Student: My starting design is a nanobody against a barstar family protein from an unclassified Crossiella. How does it sit?

The target, possibly one domain of the protein: MTAVEHVVDGSELRTKRAVLQAFARALSFPDYFGANLDALYDCLTDLSWLPDGAHRLHWTHAEVLRRSDPAAFAGISEVLADAVAANPRLTVQVSA

The binder, numbered sequentially rather than by an antibody scheme: EVQLVESGGGLVQAGGSLRLSCVASGIPLSFLYLAWYRQPPGNERDWVATISDLGTRYADSVKGRFTVSRDNAKNTLYLQMNSLEPEDTATYYCWDKFSRIWGQGTLVTVSS

Tutor: Every structure and outcome here is computed, not measured. The binder covers a helical face and a neighbouring strand. In CDR1, Ile27 touches the target's Gln93, Phe31 lies against Ala62, Glu63, Phe73 and Val94 through Ala96, and Tyr33 meets Glu78. Leu54 in CDR2 rests on the helix, while CDR3 brings Lys97, Phe98 and Arg100 to the helix, the strand and the loop between them.

Student: Asp53 in CDR2 only grazes the target's Arg66, Phe73 and Ala74. With methionine in its place, is binding tightened or loosened?

Tutor: Loosened, by the look of the prediction, which cannot place this mutant reliably. A negative charge near Arg66 may matter despite the light contact.

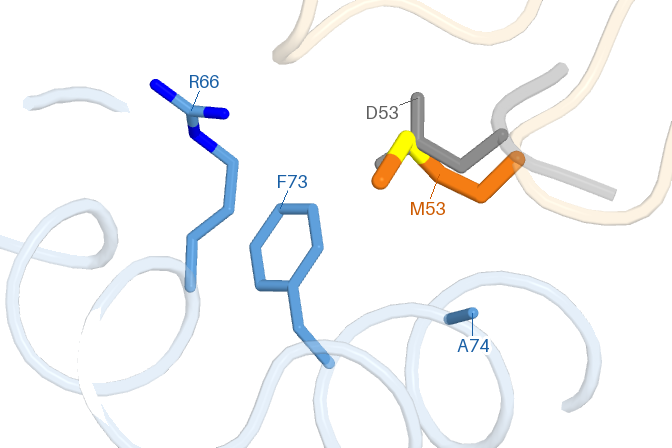
Methionine in place of Asp53 near the target's Arg66, Phe73 and Ala74, with the old side chain gray, the new one orange and target residues blue. In every panel, a dashed line is a polar contact in that particular model; the discussion ignores those that don't recur across predictions.

Student: Leu54 touches the target's Ala74 and Glu78. Phe98 nestles among its Ser77, Leu80, Ala81, Val92 and Val94, with a backbone-to-backbone hydrogen bond to Val92. What happens with phenylalanine in place of Leu54 and valine in place of Phe98?

Tutor: Predicted binding deteriorates, and the pose becomes uncertain. Valine may underfill that mostly hydrophobic patch, but either substitution could be responsible.

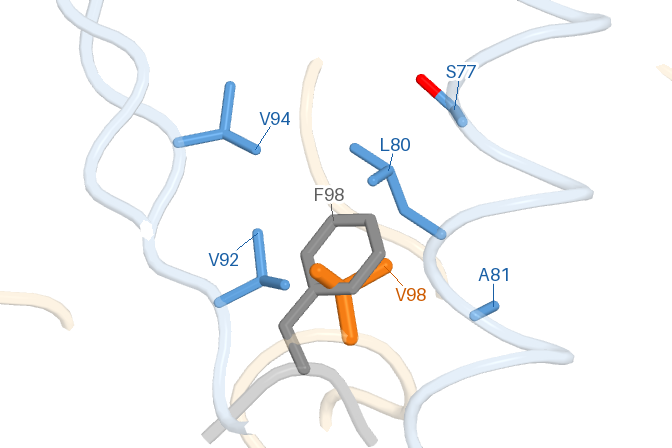
Valine in place of Phe98, with the target's Ser77, Leu80, Ala81, Val92 and Val94.

Student: Arg100 hydrogen-bonds to the target's backbone at Val84, Asn87, Pro88 and Leu90. Is a mutant with tryptophan there, plus methionine in place of Leu54 beside Ala74 and Glu78, worth synthesizing for tighter binding?

Tutor: No, it is predicted to bind worse, with no dependable placement. Losing arginine's hydrogen bonds is a plausible cause, though this pair cannot separate the substitutions.

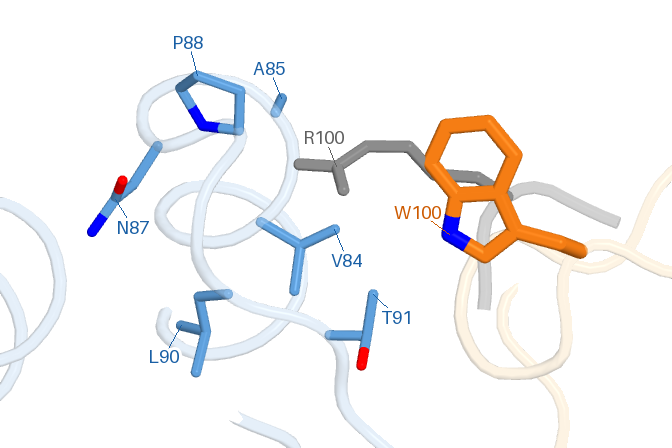
Tryptophan in place of Arg100, with the target's Val84, Asn87, Pro88 and Leu90.

Student: Tyr33 hydrogen-bonds to the target's Glu78 and leans on it and Ala81. In what direction, if any, would leucine in its place move binding?

Tutor: Downward, in the prediction, and the pose is unresolved. Leucine offers neither the hydroxyl nor the flat ring, and either may be missed.

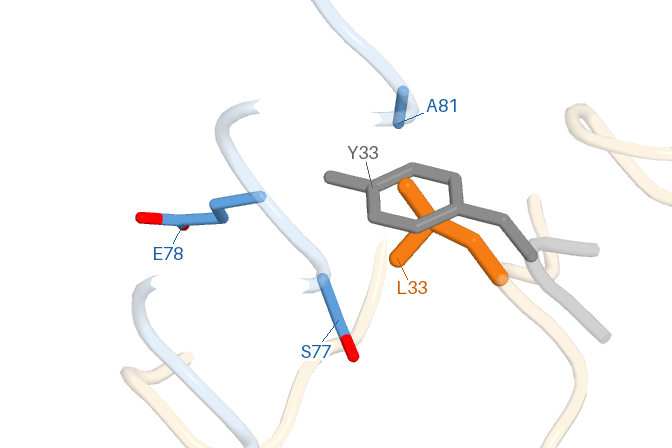
Leucine in place of Tyr33, with the target's Ser77, Glu78 and Ala81.

Student: Phe98 sits between the target's helix and strand, against Leu80, Val92 and Val94. Does the binder do better with tyrosine in its place?

Tutor: No, the computed result is worse, without a trustworthy pose. The added hydroxyl may be crowded, or buried without a partner.

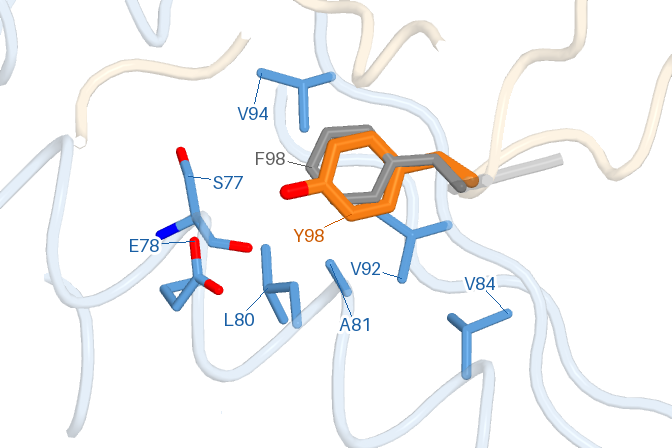
Tyrosine in place of Phe98, laid onto the earlier pose, with the target's Ser77, Leu80, Ala81, Val92 and Val94.

Student: With only tryptophan in place of Arg100, the residue that bonds to the backbone around the target's Pro88, is binding tightened or loosened?

Tutor: Loosened, the prediction suggests, and again the placement is unclear. So this substitution does harm without any change at Leu54. Arginine's guanidinium can donate hydrogen bonds to several backbone carbonyls at once, which an indole cannot match.

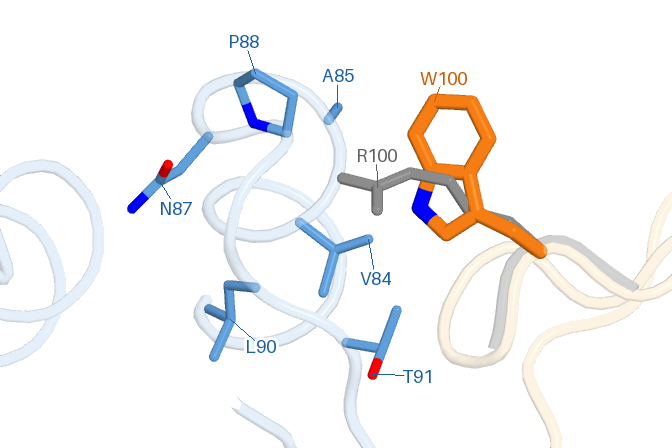
Tryptophan in place of Arg100, laid onto the earlier pose, with the target's Val84, Asn87, Pro88 and Leu90.

Student: What happens with glycine in place of Tyr33, which touches the target's Glu78 and Ala81?

Tutor: Binding is expected to deteriorate, and no convincing complex emerges. Removing the side chain probably leaves a gap against the helix. The starting design remains the running best.

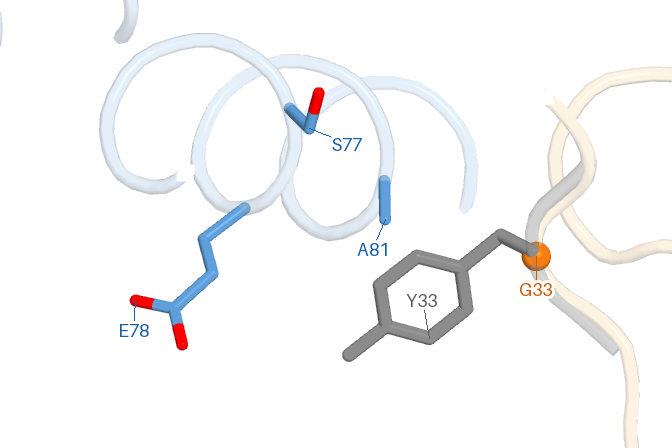
Glycine in place of Tyr33, with the target's Ser77, Glu78 and Ala81.

Student: Gly55 in CDR2 has no lasting target contact, and Lys97 touches the target's Ala81. Is a mutant with arginine in place of Gly55 and phenylalanine in place of Lys97 worth synthesizing?

Tutor: Yes, likely worth it: predicted binding is far better, making this the running best. Arg55 forms a salt bridge with the target's Glu78, and Phe97 covers its Ala81 and Ala85. Tyr33 loses its hydrogen bond to Glu78 but now touches Ser77, Ser30 bonds to Arg66, and Ile27 leaves Gln93. Charge pairing and a ring over exposed alanines could both help, so neither substitution gets sole credit.

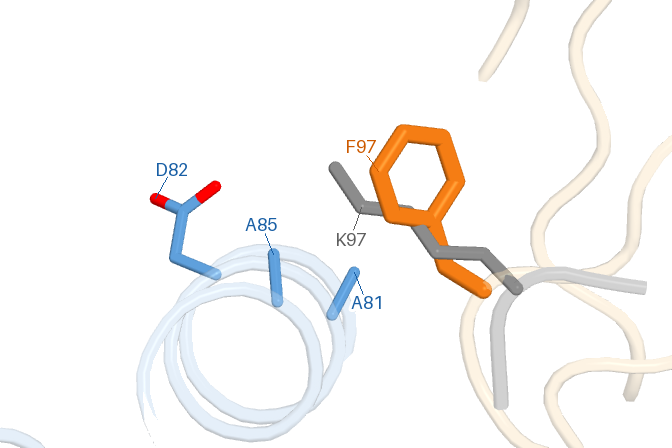
Phenylalanine in place of Lys97, with the target's Ala81, Asp82 and Ala85.

Student: In this running best, Arg100 still bonds to the target's backbone from Val84 to Leu90. Which way, if any, would aspartate in its place move binding?

Tutor: Sharply downward, as computed, with no reliable pose. Aspartate is short and negative, presumably a poor partner for backbone carbonyl oxygens.

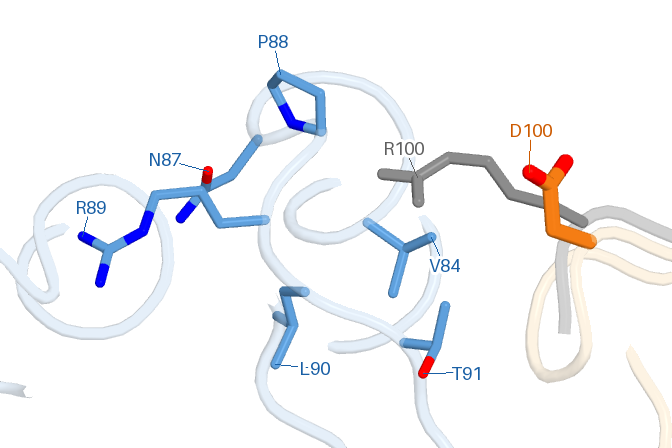
Aspartate in place of Arg100, laid onto the earlier pose, with the target's Val84, Asn87, Pro88 and Leu90.

Student: Tyr33 now rests against the target's Ser77, Glu78 and Ala81. Does the binder do better with valine in its place?

Tutor: No, it is predicted to do worse. Valine keeps Ser77 and Ala81 but misses Glu78, while the hydrogen bonds from Ser30 to the target's Arg66 and from Arg100 to its Pro88 disappear. Tyrosine's hydrogen bond was already gone, so its size and shape seem to count.

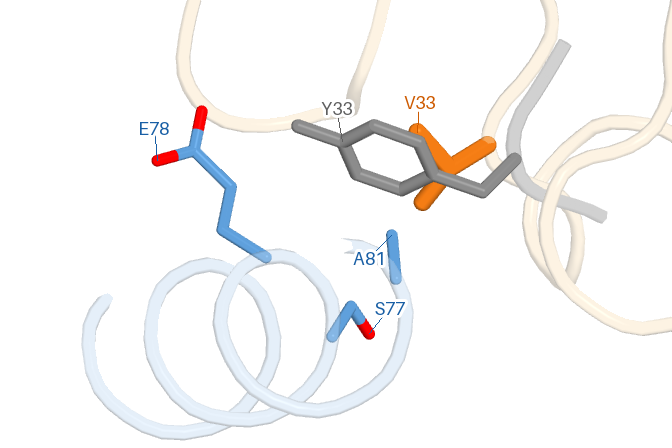
Valine in place of Tyr33, with the target's Ser77, Glu78 and Ala81.

Student: With serine in place of Arg100, which reaches the backbone of the target's Val84, Asn87, Pro88 and Leu90, is binding tightened or loosened?

Tutor: Greatly loosened, going by the prediction, which settles on no clear pose. Serine can donate a hydrogen bond, but is probably too short to span that loop.

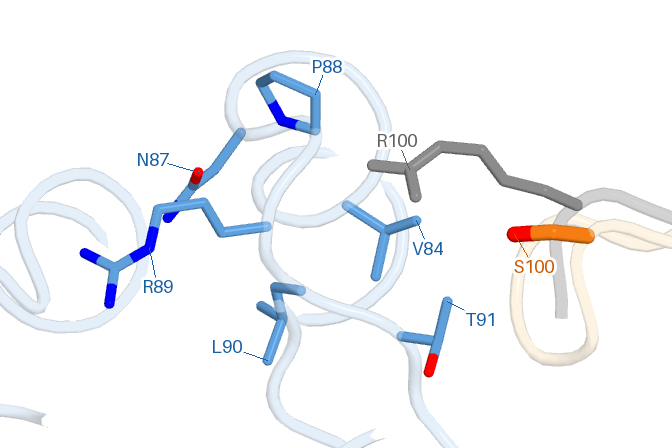
Serine in place of Arg100, laid onto the earlier pose, with the target's Val84, Asn87, Pro88 and Leu90.

Student: What happens with aspartate in place of Tyr33, against the target's Ser77, Glu78 and Ala81?

Tutor: Modelled binding deteriorates badly, and the placement is doubtful. Besides losing the ring, this mutant would put a negative charge near Glu78, which may repel it.

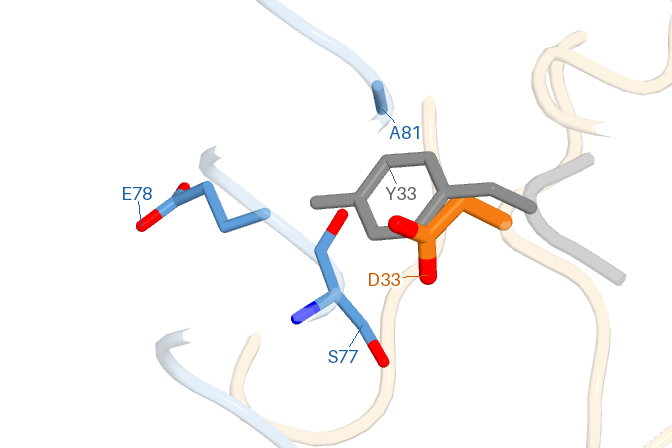
Aspartate in place of Tyr33, laid onto the earlier pose, with the target's Ser77, Glu78 and Ala81.

Student: Leu29 in CDR1 makes no consistent contact with the target. Is a mutant with valine in its place worth synthesizing?

Tutor: Yes, likely so. It is predicted to bind better and becomes the running best. Val29 also stays off the target, but Ile27 regains the target's Gln93 and Asp53 settles against its Phe73. Ser30 loses a hydrogen bond and packing with Arg66, and the binder's framework Arg70 comes near that like charge. These mixed changes do not explain the gain; perhaps the loop sits differently.

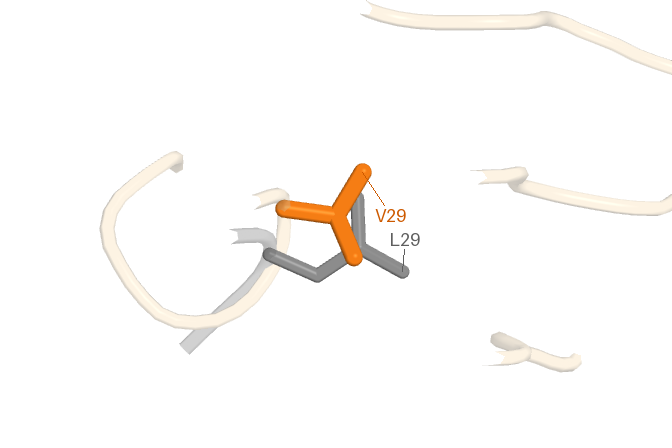
Valine in place of Leu29, with no target residue close enough to be drawn.

Student: Phe97 covers the target's Ala81 and Ala85. In what direction, if any, would tyrosine in its place move binding?

Tutor: Upward, by the prediction, so it joins the running best. Tyr97 touches the same alanines, leaving the gain unexplained by contacts. The hydroxyl may suit a partly exposed position.

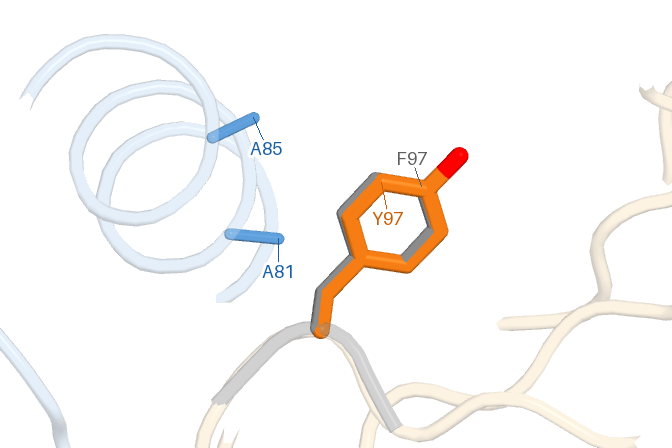
Tyrosine in place of Phe97, with the target's Ala81 and Ala85.

Student: Asp53 now forms a salt bridge with the target's Arg66 and touches Phe73 and Ala74. Does the binder do better with proline in its place?

Tutor: No, far worse, as modelled. Proline touches Phe73, Ala74 and Ser77 but cannot make the salt bridge. Ser30's backbone hydrogen bond to the target's Arg66 also goes, as do Tyr97's contact with Ala85 and Arg100's bond to Pro88. The lost charge probably matters, and proline may also constrain the loop.

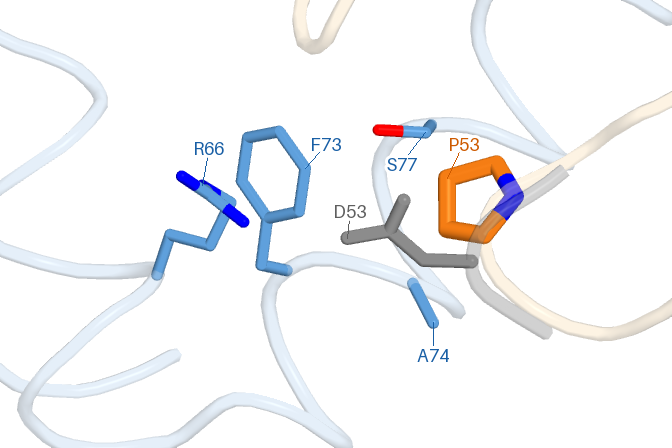
Proline in place of Asp53, with the target's Arg66, Phe73, Ala74 and Ser77.

Student: Tyr33 lies on the target's Ser77, Glu78 and Ala81, and Asp53 pairs with its Arg66. With asparagine in place of Tyr33 and glutamine in place of Asp53, is binding tightened or loosened?

Tutor: Much loosened, the prediction indicates. Asn33 bonds to the target's Ser77 backbone and touches Ala81, while Gln53 meets Phe73, Ala74 and Ser77. The binder's Ser52 gains a hydrogen bond to Glu78, Ser30 loses its backbone bond to Arg66, and Ile27 and Phe31 shift their contacts. The gains apparently cannot replace the ring and salt bridge, though the blame cannot be divided.

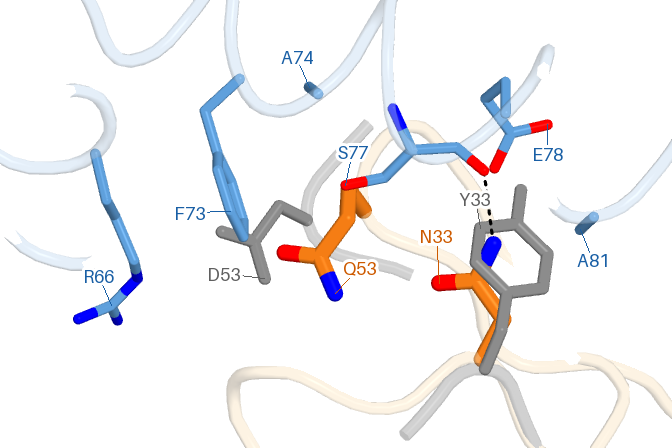
Glutamine in place of Asp53 and asparagine in place of Tyr33, with the target's Arg66, Phe73, Ala74, Ser77, Glu78 and Ala81.

Student: Which design is best overall?

Tutor: The one with valine in place of Leu29, arginine in place of Gly55 and tyrosine in place of Lys97. It is predicted to bind far better than the start, with a confidently modelled interface.

Its sequence: EVQLVESGGGLVQAGGSLRLSCVASGIPVSFLYLAWYRQPPGNERDWVATISDLRTRYADSVKGRFTVSRDNAKNTLYLQMNSLEPEDTATYYCWDYFSRIWGQGTLVTVSS

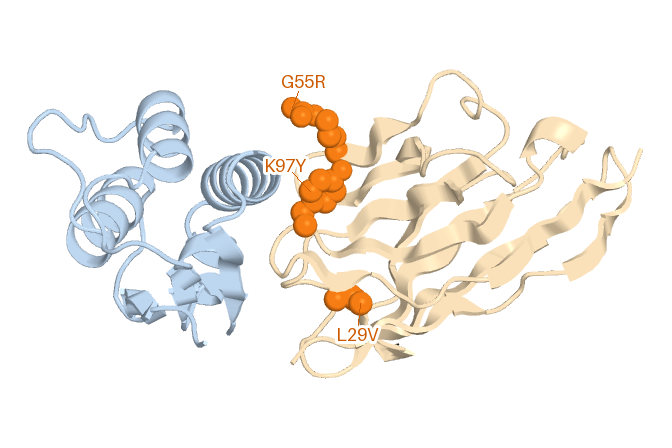
The whole final complex, with the target pale blue, the binder pale orange and side chains that differ from the start as orange spheres.

Student: What does this target want from a binder?

Tutor: The predictions favor aromatic rings on its helix and strand, with well-placed charges around them. In the binder, that means phenylalanine at 98 between helix and strand, tyrosine at 33 along the helix, and tyrosine at 97 over the target's Ala81 and Ala85. Arg100 supplies long-reaching hydrogen bond donors to the target's loop backbone, Asp53 pairs with its Arg66, and Arg55 with its Glu78, although Arg55 was never tried alone. Valine is favored over leucine at 29, off the interface. Phe31 makes broad contact but was never varied, and Leu54 changed only in pairs.

The predictions argue against smaller or acidic side chains at 33, a hydroxyl on the ring at 98, neutral replacements at 53, and tryptophan, aspartate or serine at 100.